# Interface mutations in an antibody Fv against a cyclophilin-like protein

The target is a cyclophilin-like domain-containing protein from Micrococcales. Its site spans several strands, neighbouring loops and a short helix, mixing exposed aromatic rings with acidic and basic side chains.

Target sequence: MAPSPSTTPDSTATTPGTAVIVTIGSTTLRGQLWDNVAARDLATRLPLTATFRDYNAIEKTTHLELALTMEGMPVGDDPSPGEIGWYAPTSDLVLYYGDVGYWNGIARLGSFDSAGIELLAAGLRDVSVTIAPADG

Starting Fv: VH: QVQLVQSGAEVKKPGASVKVSCKASGYTFTGNLMNWVRQAPGQGLEWMGDIRLYTGLTQYDKKFQGRVTMTRDTSISTAYMELSRLRSDDTAVYYCARLGTGDEGSQAKYVWGQGTTVTVSS VL: DIQMTQSPSFLSASVGDRVTITCRASQGISYYSAWYQQKPEKAPKRLIYAAKYLESGVPSRFSGSGSGTEFTLTISSLQPEDFATYYCQQDYYDSWTFGQGTKLEIK

Folding the sequences together gives this model.
């Protein structure tokens, strides 16, 4: 019996994995989680509702008590506005809306519709966010 | 590389106002927020507030509410902090600080201005 | 609001000593603790972020630990250039709070 090939997705991969709905306050947006190890872990925990708080006017964050699996993810990454990420040093789930730059411990997990960028940037500092699987 | 260069030292009388500038170079100005921190002689660091450079929205520590105004001019990549009705205990070094951006795999770091000394004396 | 309380406020030690500074937050701040070093007439310099991660270029004799409400900065073998004032800081909430500082003097 030959061993199955290991599939360890690259953290820069944007291959679609799980379609999601991201609700920010009262506004509903389409999004996705990509097919990588940390994003698949997050997908198993949906639906998720939490209060996200602002950090440095570039992102909204919420702490998860149970860290995402980071096995096989690169040391760090440089996310873009409109992306969903994980910041391992503080165990935070992140919605990026500004220019963050490279940080050790960032894993890129997915994206949400670009309308969310301005919504997060112009909105309240604290906001309720729900991430749920899209029906389909 | 990111740099924050502040305006020069000021000597003011009680009751006056001071406006300190903080000019950013080497990165996109509006993608972040600017913090203002002061330090009286021999004392610790005291956060005064911040301004969201994209929107201009501010928040101030309660101690300074009503006396401080933070603004920015995005066309010249400059943030400002104005403190009014100065008292002798406002004598301090005033710093701007923000998150810089990393480049080519280097981690982003906070960048601090060099500080602006404001002396309030009769 | 959040208060950050450092201990001790003043510390005298010799080159080669192990030095420990502690910081207590009045509410939980998760891992969002930073440590700053400030030398006379200089802007503060961040040493530690996210409770335990070193900024690039910071010597490995510095280390941080903690989560929630209690945080520690350790210098494993004090060097002459480590004479400075040290501040803990939280940035978990939508504002910054600094501890009152610990002045570290060489005996």
């Amino acid at each position: 019996m030959a061993p199955s090939p290991s599939t360890t997705p690259d953290s820069t991969a944007t291959t679609p994995g799980t379609a999601v709905i991201v609700t920010i306050g009262s506004t509903t947006l389409r999004g996705q989680l990509w097919d990588n190890v940390a994003a698949r872990d997050l997908a198993t925990r949906l639906p998720l509702t939490a209060t996200f708080r602002d950090y440095n006017a570039i992102e909204k964050t919420t702490h998860l008590e149970l860290a995402l699996t980071m096995e096989g993810m690169p040391v760090g990454d440089d996310p873009s506005p409109g992306e969903i990420g994980w910041y391992a040093p503080t165990s935070d789930l992140v919605l990026y809306y500004g220019d963050v730059g490279y940080w050790n411990g960032i894993a890129r997990l997915g994206s949400f519709d670009s309308a969310g960028i301005e919504l997060l940037a112009a909105g309240l500092r604290d906001v309720s966010v729900t991430i749920a699987p899209a029906d389909g | 590389q990111v740099q924050l260069v502040q305006s020069g030292a000021e000597v003011k009388k009680p009751g006056a106002s001071v406006k300190v500038s903080c000019k950013a170079s080497g990165y996109t100005f509006t993608g972040n927020l600017m913090n203002w921190v002061r330090q009286a002689p021999g004392q610790g660091l005291e956060w005064m507030g911040d301004i969201r450079l994209y929107t201009g929205l501010t928040q101030y520590d309660k101690k300074f509410q009503g006396r401080v105004t933070m603004t920015r001019d995005t066309s010249i990549s400059t943030a400002y902090m104005e403190l009014s009705r100065l008292r002798s205990d406002d004598t301090a070094v005033y710093y701007c600080a923000r998150l810089g951006t990393g480049d080519e795999g280097s981690q982003a770091k906070y960048v601090w201005g060099q500080g602006t000394t404001v002396t309030v004396s009769s | 609001d959040i208060q950050m309380t450092q201990s001790p406020s003043f510390l005298s030690a010799s080159v080669g000593d192990r030095v420990t500074i502690t910081c207590r937050a009045s509410q939980g701040i998760s891992y969002y603790s930073a440590w700053y070093q400030q030398k006379p007439e200089k802007a503060p310099k961040r040493l530690i972020y996210a409770a335990k991660y070193l900024e690039s270029g910071v010597p490995s004799r510095f280390s941080g630990s903690g989560s929630g409400t209690e945080f520690t900065l350790t210098i494993s073998s004090l060097q002459p250039e480590d004479f400075a004032t040290y501040y803990c800081q939280q940035d978990y909430y939508d504002s910054w709070t600094f501890g009152q500082g610990t002045k570290l003097e060489i005996k």

All structures here are computed, and every outcome is a judgement drawn from a predicted interface rather than a measurement. Antibody residues carry H: or L: for the heavy or light chain and are numbered sequentially along each; target residues have no prefix. Each candidate derives from, and is compared with, the best design so far, called the template.

In the starting complex, CDR-H3 lies against Trp103, while CDR-H2 meets Asp54, Glu118 and Arg125. CDR-H1 covers Asn56 to Ile58, and light-chain tyrosines contact Arg53, Tyr55, His63, Pro89 and Thr90.

## H:Leu99Asn + L:Tyr32Thr

With H:Leu99Asn + L:Tyr32Thr, predicted binding is much weaker. In the template, H:Leu99 rests on Trp103, and L:Tyr32 lies against Tyr55 and Thr90 while hydrogen-bonding to Asp92. The candidate cannot be placed reliably, so its contacts are unknown, but both mutations remove nonpolar surface that probably supports packing.

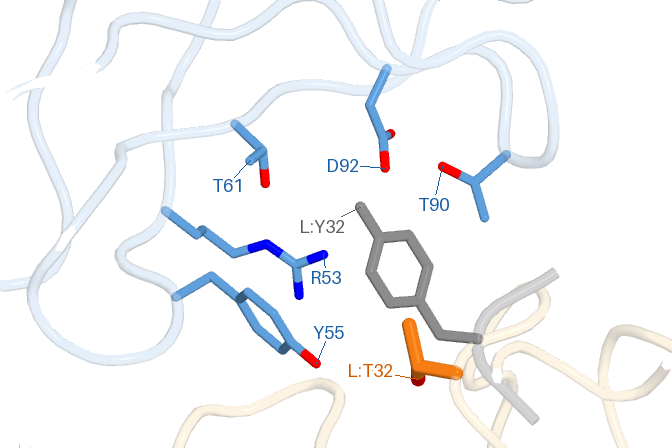
L:Tyr32Thr near Tyr55, Thr90 and Asp92, with the old side chain gray, the new one orange and target residues blue. Dashes in these pictures mark polar contacts in a single prediction; the description keeps to bonds found in a majority of the models.

## H:Leu33His + L:Tyr92Leu

The H:Leu33His + L:Tyr92Leu candidate ranks far lower and yields no dependable binding geometry. H:Leu33 normally covers Asn56 and Ala57, and L:Tyr92 meets Arg53 through packing and a backbone hydrogen bond. A polar imidazole may fit the first patch poorly, or leucine may lack the flat face that suits arginine.

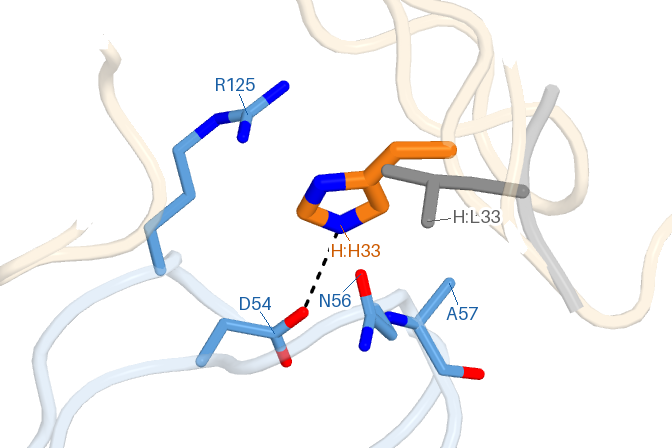
H:Leu33His beside Asp54, Asn56, Ala57 and Arg125.

## H:Asn32Arg + L:Asp94Glu

H:Asn32Arg + L:Asp94Glu is predicted to be deleterious. H:Arg32 keeps the Ile58 contact and adds a hydrogen bond to the Asp99 backbone. L:Glu94 preserves the Arg125 salt bridge, but the longer acid now approaches Asp126 as well as Asp54. This repulsion, together with lost packing between L:Ala50 and Pro89, may outweigh the new bond.

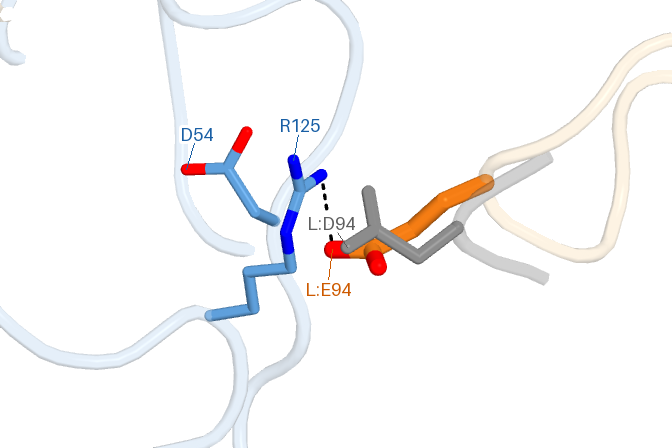
L:Asp94Glu with Asp54 and Arg125.

## H:Asn32Asp + H:Thr58Ile

A predicted loss follows from H:Asn32Asp + H:Thr58Ile. Whereas H:Asn32 sits against Ile58, the aspartate only grazes it, and H:58 makes no persistent contact as either residue. H:Thr30 gains Val100, while L:Ala50 loses Pro89. These small shifts offer no clear explanation.

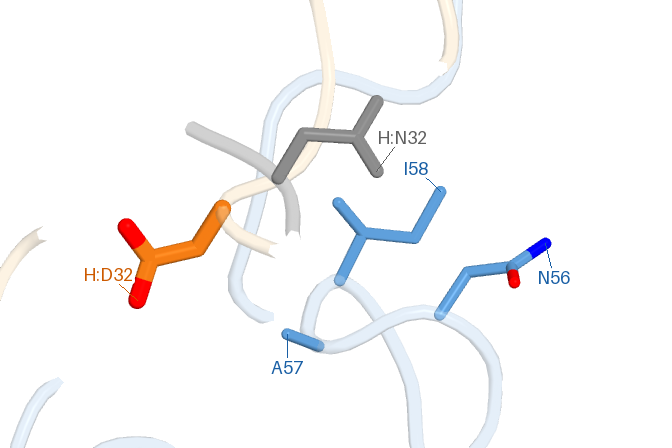
H:Asn32Asp near Asn56, Ala57 and Ile58.

## L:Tyr32Arg + L:Asp94Thr

L:Tyr32Arg + L:Asp94Thr ranks lower than the template. L:Arg32 keeps Tyr55, loses Thr90, and forms a hydrogen bond to Thr61 and a salt bridge to Asp92. Nearby, L:Ser30 gains a bond to His63 and L:Tyr93 reaches Arg53. However, L:Thr94 offers Arg125 only a hydrogen bond in place of packing and a salt bridge, which may cost more than the additions return.

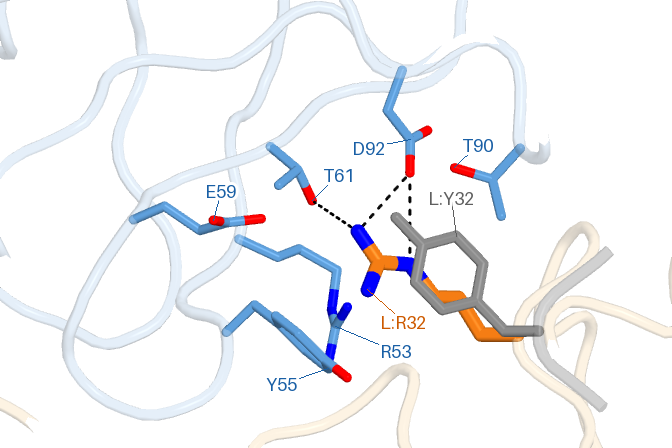
L:Tyr32Arg among Tyr55, Thr61, Thr90 and Asp92.

## H:Ala108Pro + L:Tyr32Arg

H:Ala108Pro + L:Tyr32Arg gives a large predicted gain and becomes the template. L:Arg32 again bonds to Thr61 and pairs with Asp92, this time retaining both Tyr55 and Thr90. H:Pro108 stays on Trp103 but forfeits alanine's backbone hydrogen bond with Tyr102. At Arg53, L:Tyr93 gains packing as L:Tyr92 loses its backbone bond.

Proline may stiffen CDR-H3 in a useful shape, while arginine complements an acidic patch. The contrast with the previous candidate could reflect adding the proline, keeping L:Asp94, or both.

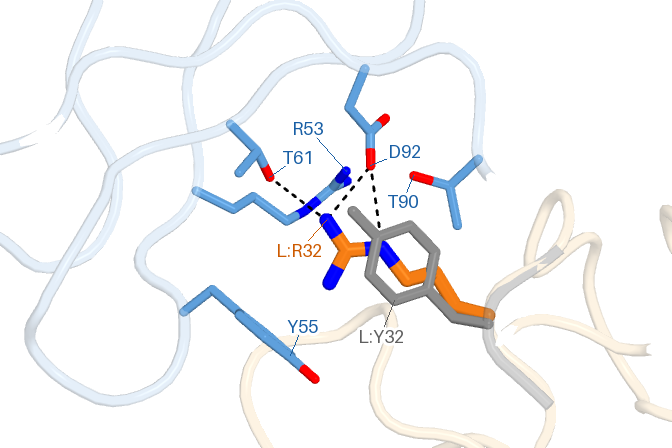
L:Tyr32Arg with Arg53, Tyr55, Thr61, Thr90 and Asp92.

## L:Ser30Lys + L:Tyr31Ile

For L:Ser30Lys + L:Tyr31Ile, predicted binding is far weaker, and no trustworthy complex emerges. In the template, L:Ser30 hydrogen-bonds to His63, and L:Tyr31 spans His63 and Thr90. A long lysine may not reproduce that short bond, and isoleucine probably covers less of the patch than a ring does.

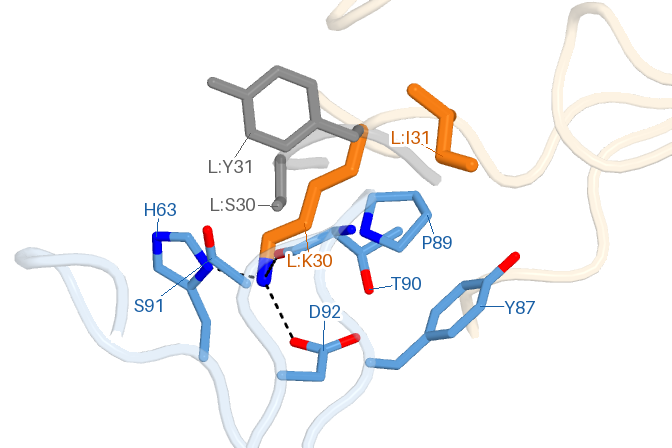
L:Ser30Lys + L:Tyr31Ile near His63, Pro89 and Thr90.

## H:Leu33Ala + L:Tyr31Lys

The pair H:Leu33Ala + L:Tyr31Lys is predicted to be strongly deleterious. H:Ala33 still touches Asn56 and adds a backbone bond to it, but no longer reaches Ala57. L:Lys31 keeps Thr90 and loses His63. The H:Tyr110 bond to Asn56 and L:Asp94 packing against Arg125 also disappear. Thinner packing is a plausible cause, although neither mutation is tested alone.

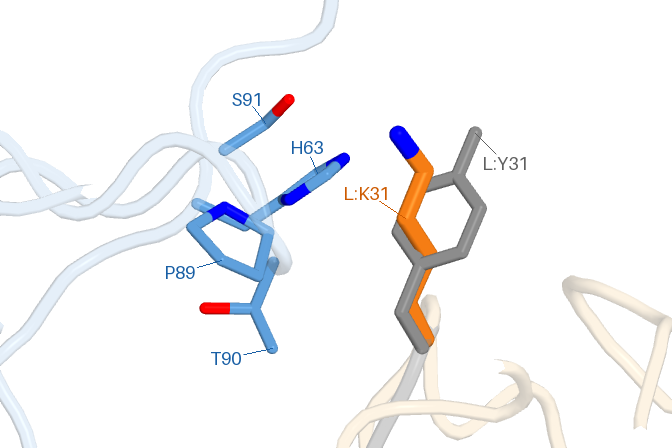
L:Tyr31Lys beside His63, Pro89, Thr90 and Ser91.

## H:Arg52Ile + H:Gly105Trp

H:Arg52Ile + H:Gly105Trp ranks far below the template. Isoleucine maintains contact with Ala57 and Arg125 but cannot replace arginine's salt bridge to Asp54 or hydrogen bond to Tyr97. H:Gly105 skims Tyr102, whereas the tryptophan finds no lasting partner. L:Tyr31 also loses packing with His63, and L:Asp94 with Arg125. Relief of repulsion near Lys60 and Arg125, plus a new H:Leu57 backbone bond to Arg125, apparently cannot compensate.

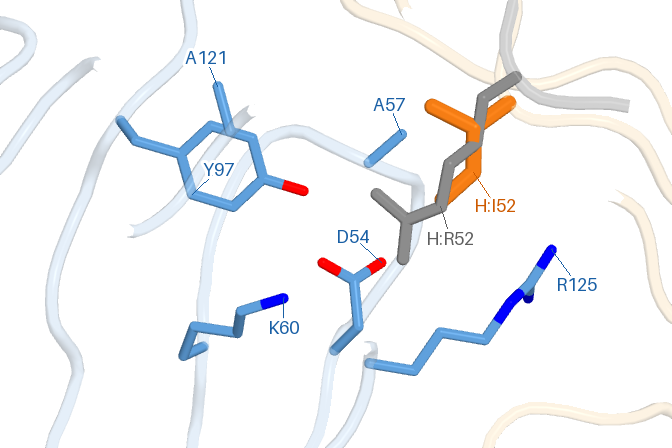
H:Arg52Ile among Asp54, Ala57, Lys60, Tyr97 and Arg125.

## H:Gln107Leu + L:Tyr53Trp

Combining H:Gln107Leu + L:Tyr53Trp produces a large predicted loss and leaves the Fv's placement uncertain. H:Gln107 ordinarily lies along Trp103 and bonds to the Asn104 backbone, while L:Tyr53 covers Pro89. Leucine's side chain cannot hydrogen-bond, and the larger indole might crowd Pro89.

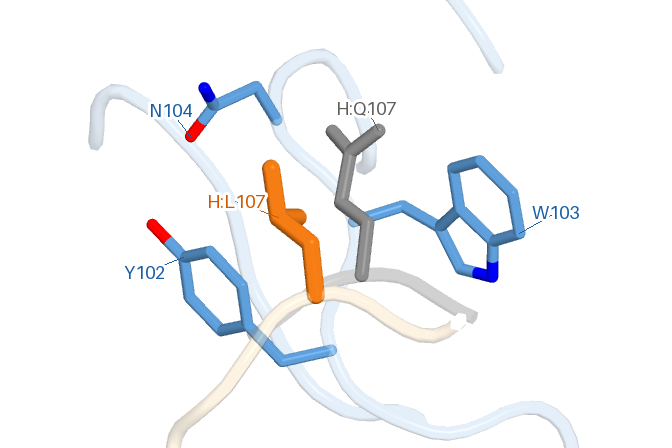
H:Gln107Leu with Tyr102, Trp103 and Asn104.

## H:Asn32Gly + H:Leu57Glu

With H:Asn32Gly + H:Leu57Glu, predicted binding is stronger, and both mutations enter the template. H:Leu57 has no stable partner, but the glutamate lies against Arg125 and forms a salt bridge. H:32 only brushes Asn56 to Ile58, before and after. H:Tyr54 now bonds to Glu118 and packs against it and Ala121, although L:Tyr93 leaves Arg53 and L:Asp94 loses packing with Arg125. The new charge pair is an attractive explanation, but glycine may also help the loops settle.

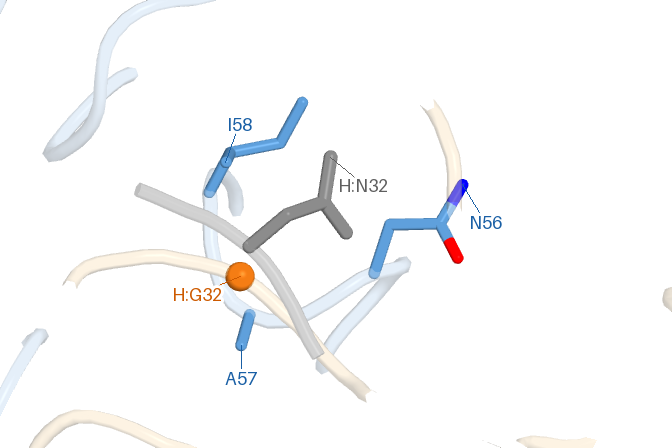
H:Asn32Gly near Asn56, Ala57 and Ile58.

## H:Gln107Pro + L:Ser95Glu

The H:Gln107Pro + L:Ser95Glu candidate ranks lower. Proline preserves the Trp103 contact but gives up the bond to the Asn104 backbone, and neither residue at L:95 consistently touches the target. The missing bond would fit the earlier H:Gln107Leu result, though an indirect cost of the added acid remains possible.

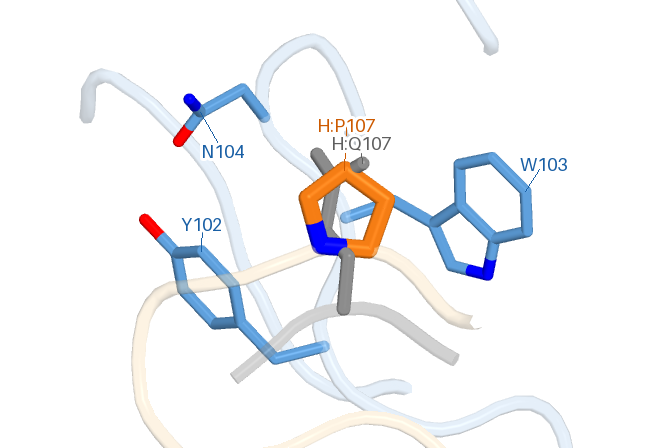
H:Gln107Pro beside Tyr102, Trp103 and Asn104.

## L:Asp91Glu + L:Tyr93Ser

L:Asp91Glu + L:Tyr93Ser is predicted to be beneficial and is carried forward. L:Asp91 packs against and hydrogen-bonds to Tyr55, yet the glutamate scarcely meets it, and L:93 lacks a steady contact in either form. Elsewhere, L:Asp94 gains Tyr55 and a bond to the Asn56 backbone, and L:Ser30 settles against His63. Meanwhile, H:Arg52 loses its links to Asp54 and Tyr97, and L:Arg32 leaves Tyr55. The mutated residues' own contacts do not explain the gain, which may arise from this wider rearrangement.

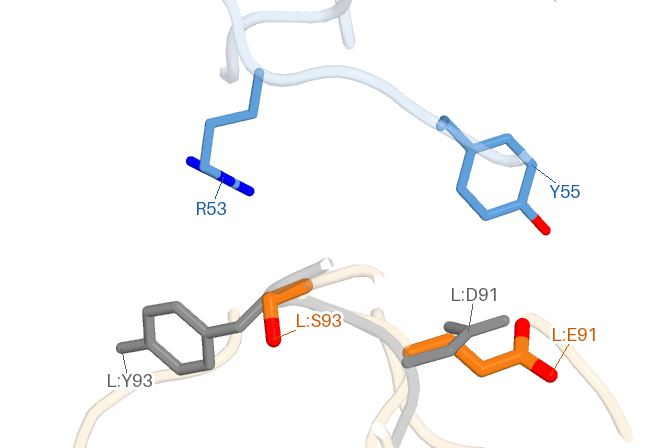
L:Asp91Glu + L:Tyr93Ser with Arg53 and Tyr55.

## H:Ser106Phe + L:Ser30Thr

H:Ser106Phe + L:Ser30Thr is predicted to be neutral, so the template is unchanged. Phenylalanine, like serine, merely skims Tyr102, and L:Thr30 conserves the packing against His63. The extra bulk seems to find little new surface.

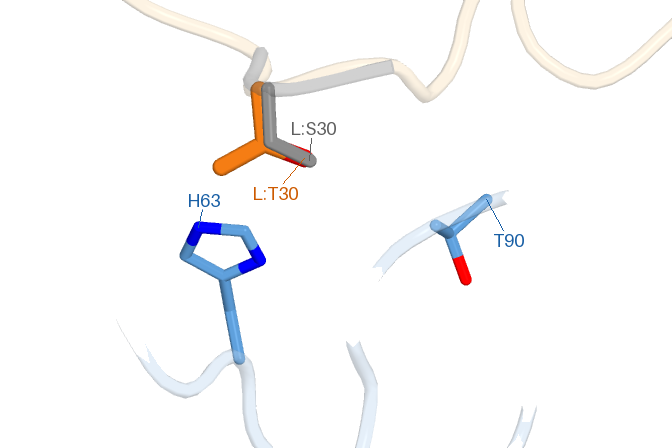
L:Ser30Thr near His63 and Thr90.

## H:Gln59Glu + H:Pro108Leu

H:Gln59Glu + H:Pro108Leu brings a large predicted loss. H:Glu59 exchanges packing against Arg125 for a salt bridge, and H:Leu108 reaches Val100 as well as Trp103. H:Arg52 returns to Asp54 and Tyr97 but releases the Gly123 backbone, while H:Gln107 loses its Asn104 bond. Removing proline may loosen CDR-H3, or another acid beside H:Asp50 and H:Glu57 may concentrate too much charge.

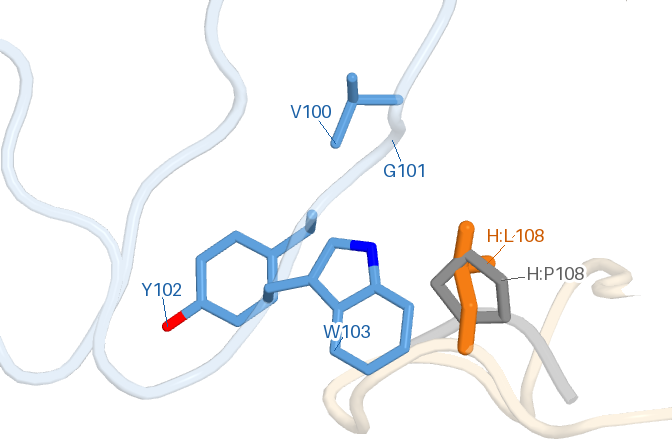
H:Pro108Leu with Val100, Gly101, Tyr102 and Trp103.

## The resulting design

The best design carries H:Asn32Gly + H:Leu57Glu + H:Ala108Pro + L:Tyr32Arg + L:Asp91Glu + L:Tyr93Ser. It ranks far higher than the starting Fv, and its interface is confidently predicted.

Final Fv: VH: QVQLVQSGAEVKKPGASVKVSCKASGYTFTGGLMNWVRQAPGQGLEWMGDIRLYTGETQYDKKFQGRVTMTRDTSISTAYMELSRLRSDDTAVYYCARLGTGDEGSQPKYVWGQGTTVTVSS VL: DIQMTQSPSFLSASVGDRVTITCRASQGISYRSAWYQQKPEKAPKRLIYAAKYLESGVPSRFSGSGSGTEFTLTISSLQPEDFATYYCQQEYSDSWTFGQGTKLEIK

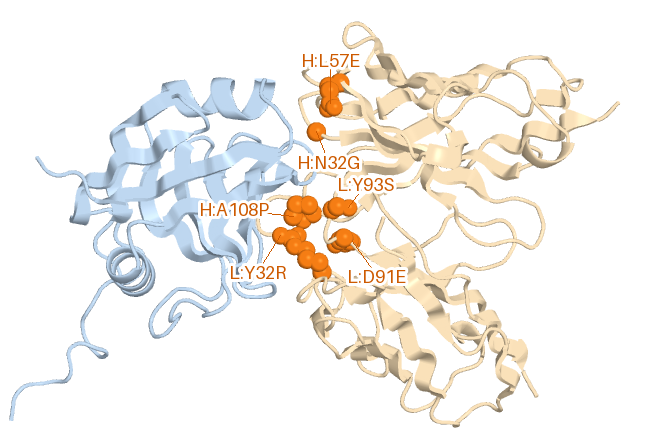
The whole final complex, with the target pale blue, the Fv pale orange and side chains that differ from the start as orange spheres.

## What the target wants from a binder

Because the mutations come in pairs, preferences at single positions remain inferences. The predictions favor well-placed complementary charges: acids at H:50 and H:57 for Arg125, and arginine at L:32 for Asp92, at least alongside H:Pro108 and L:Asp94. Around Trp103, they favor leucine at H:99, rigid proline at H:108 and a glutamine at H:107 that bonds to the Asn104 backbone.

The higher-ranking designs also keep H:Leu33 against Asn56, and tyrosines at L:31, L:53 and L:92 against His63, Pro89 and Arg53, respectively. They retain H:Arg52, whose hydrogen-bond partners can shift, and a small hydroxyl side chain at L:30. Glycine at H:32, glutamate at L:91 and serine at L:93 accompany predicted gains despite little direct contact.

The predictions disfavor candidates that trim the packing residues, strip the polar groups from H:52 or H:107, lengthen or neutralize L:Asp94, or replace H:Pro108 while adding another acid near Arg125. An extra contact alone is a poor guide, since several candidates gain one and still rank lower.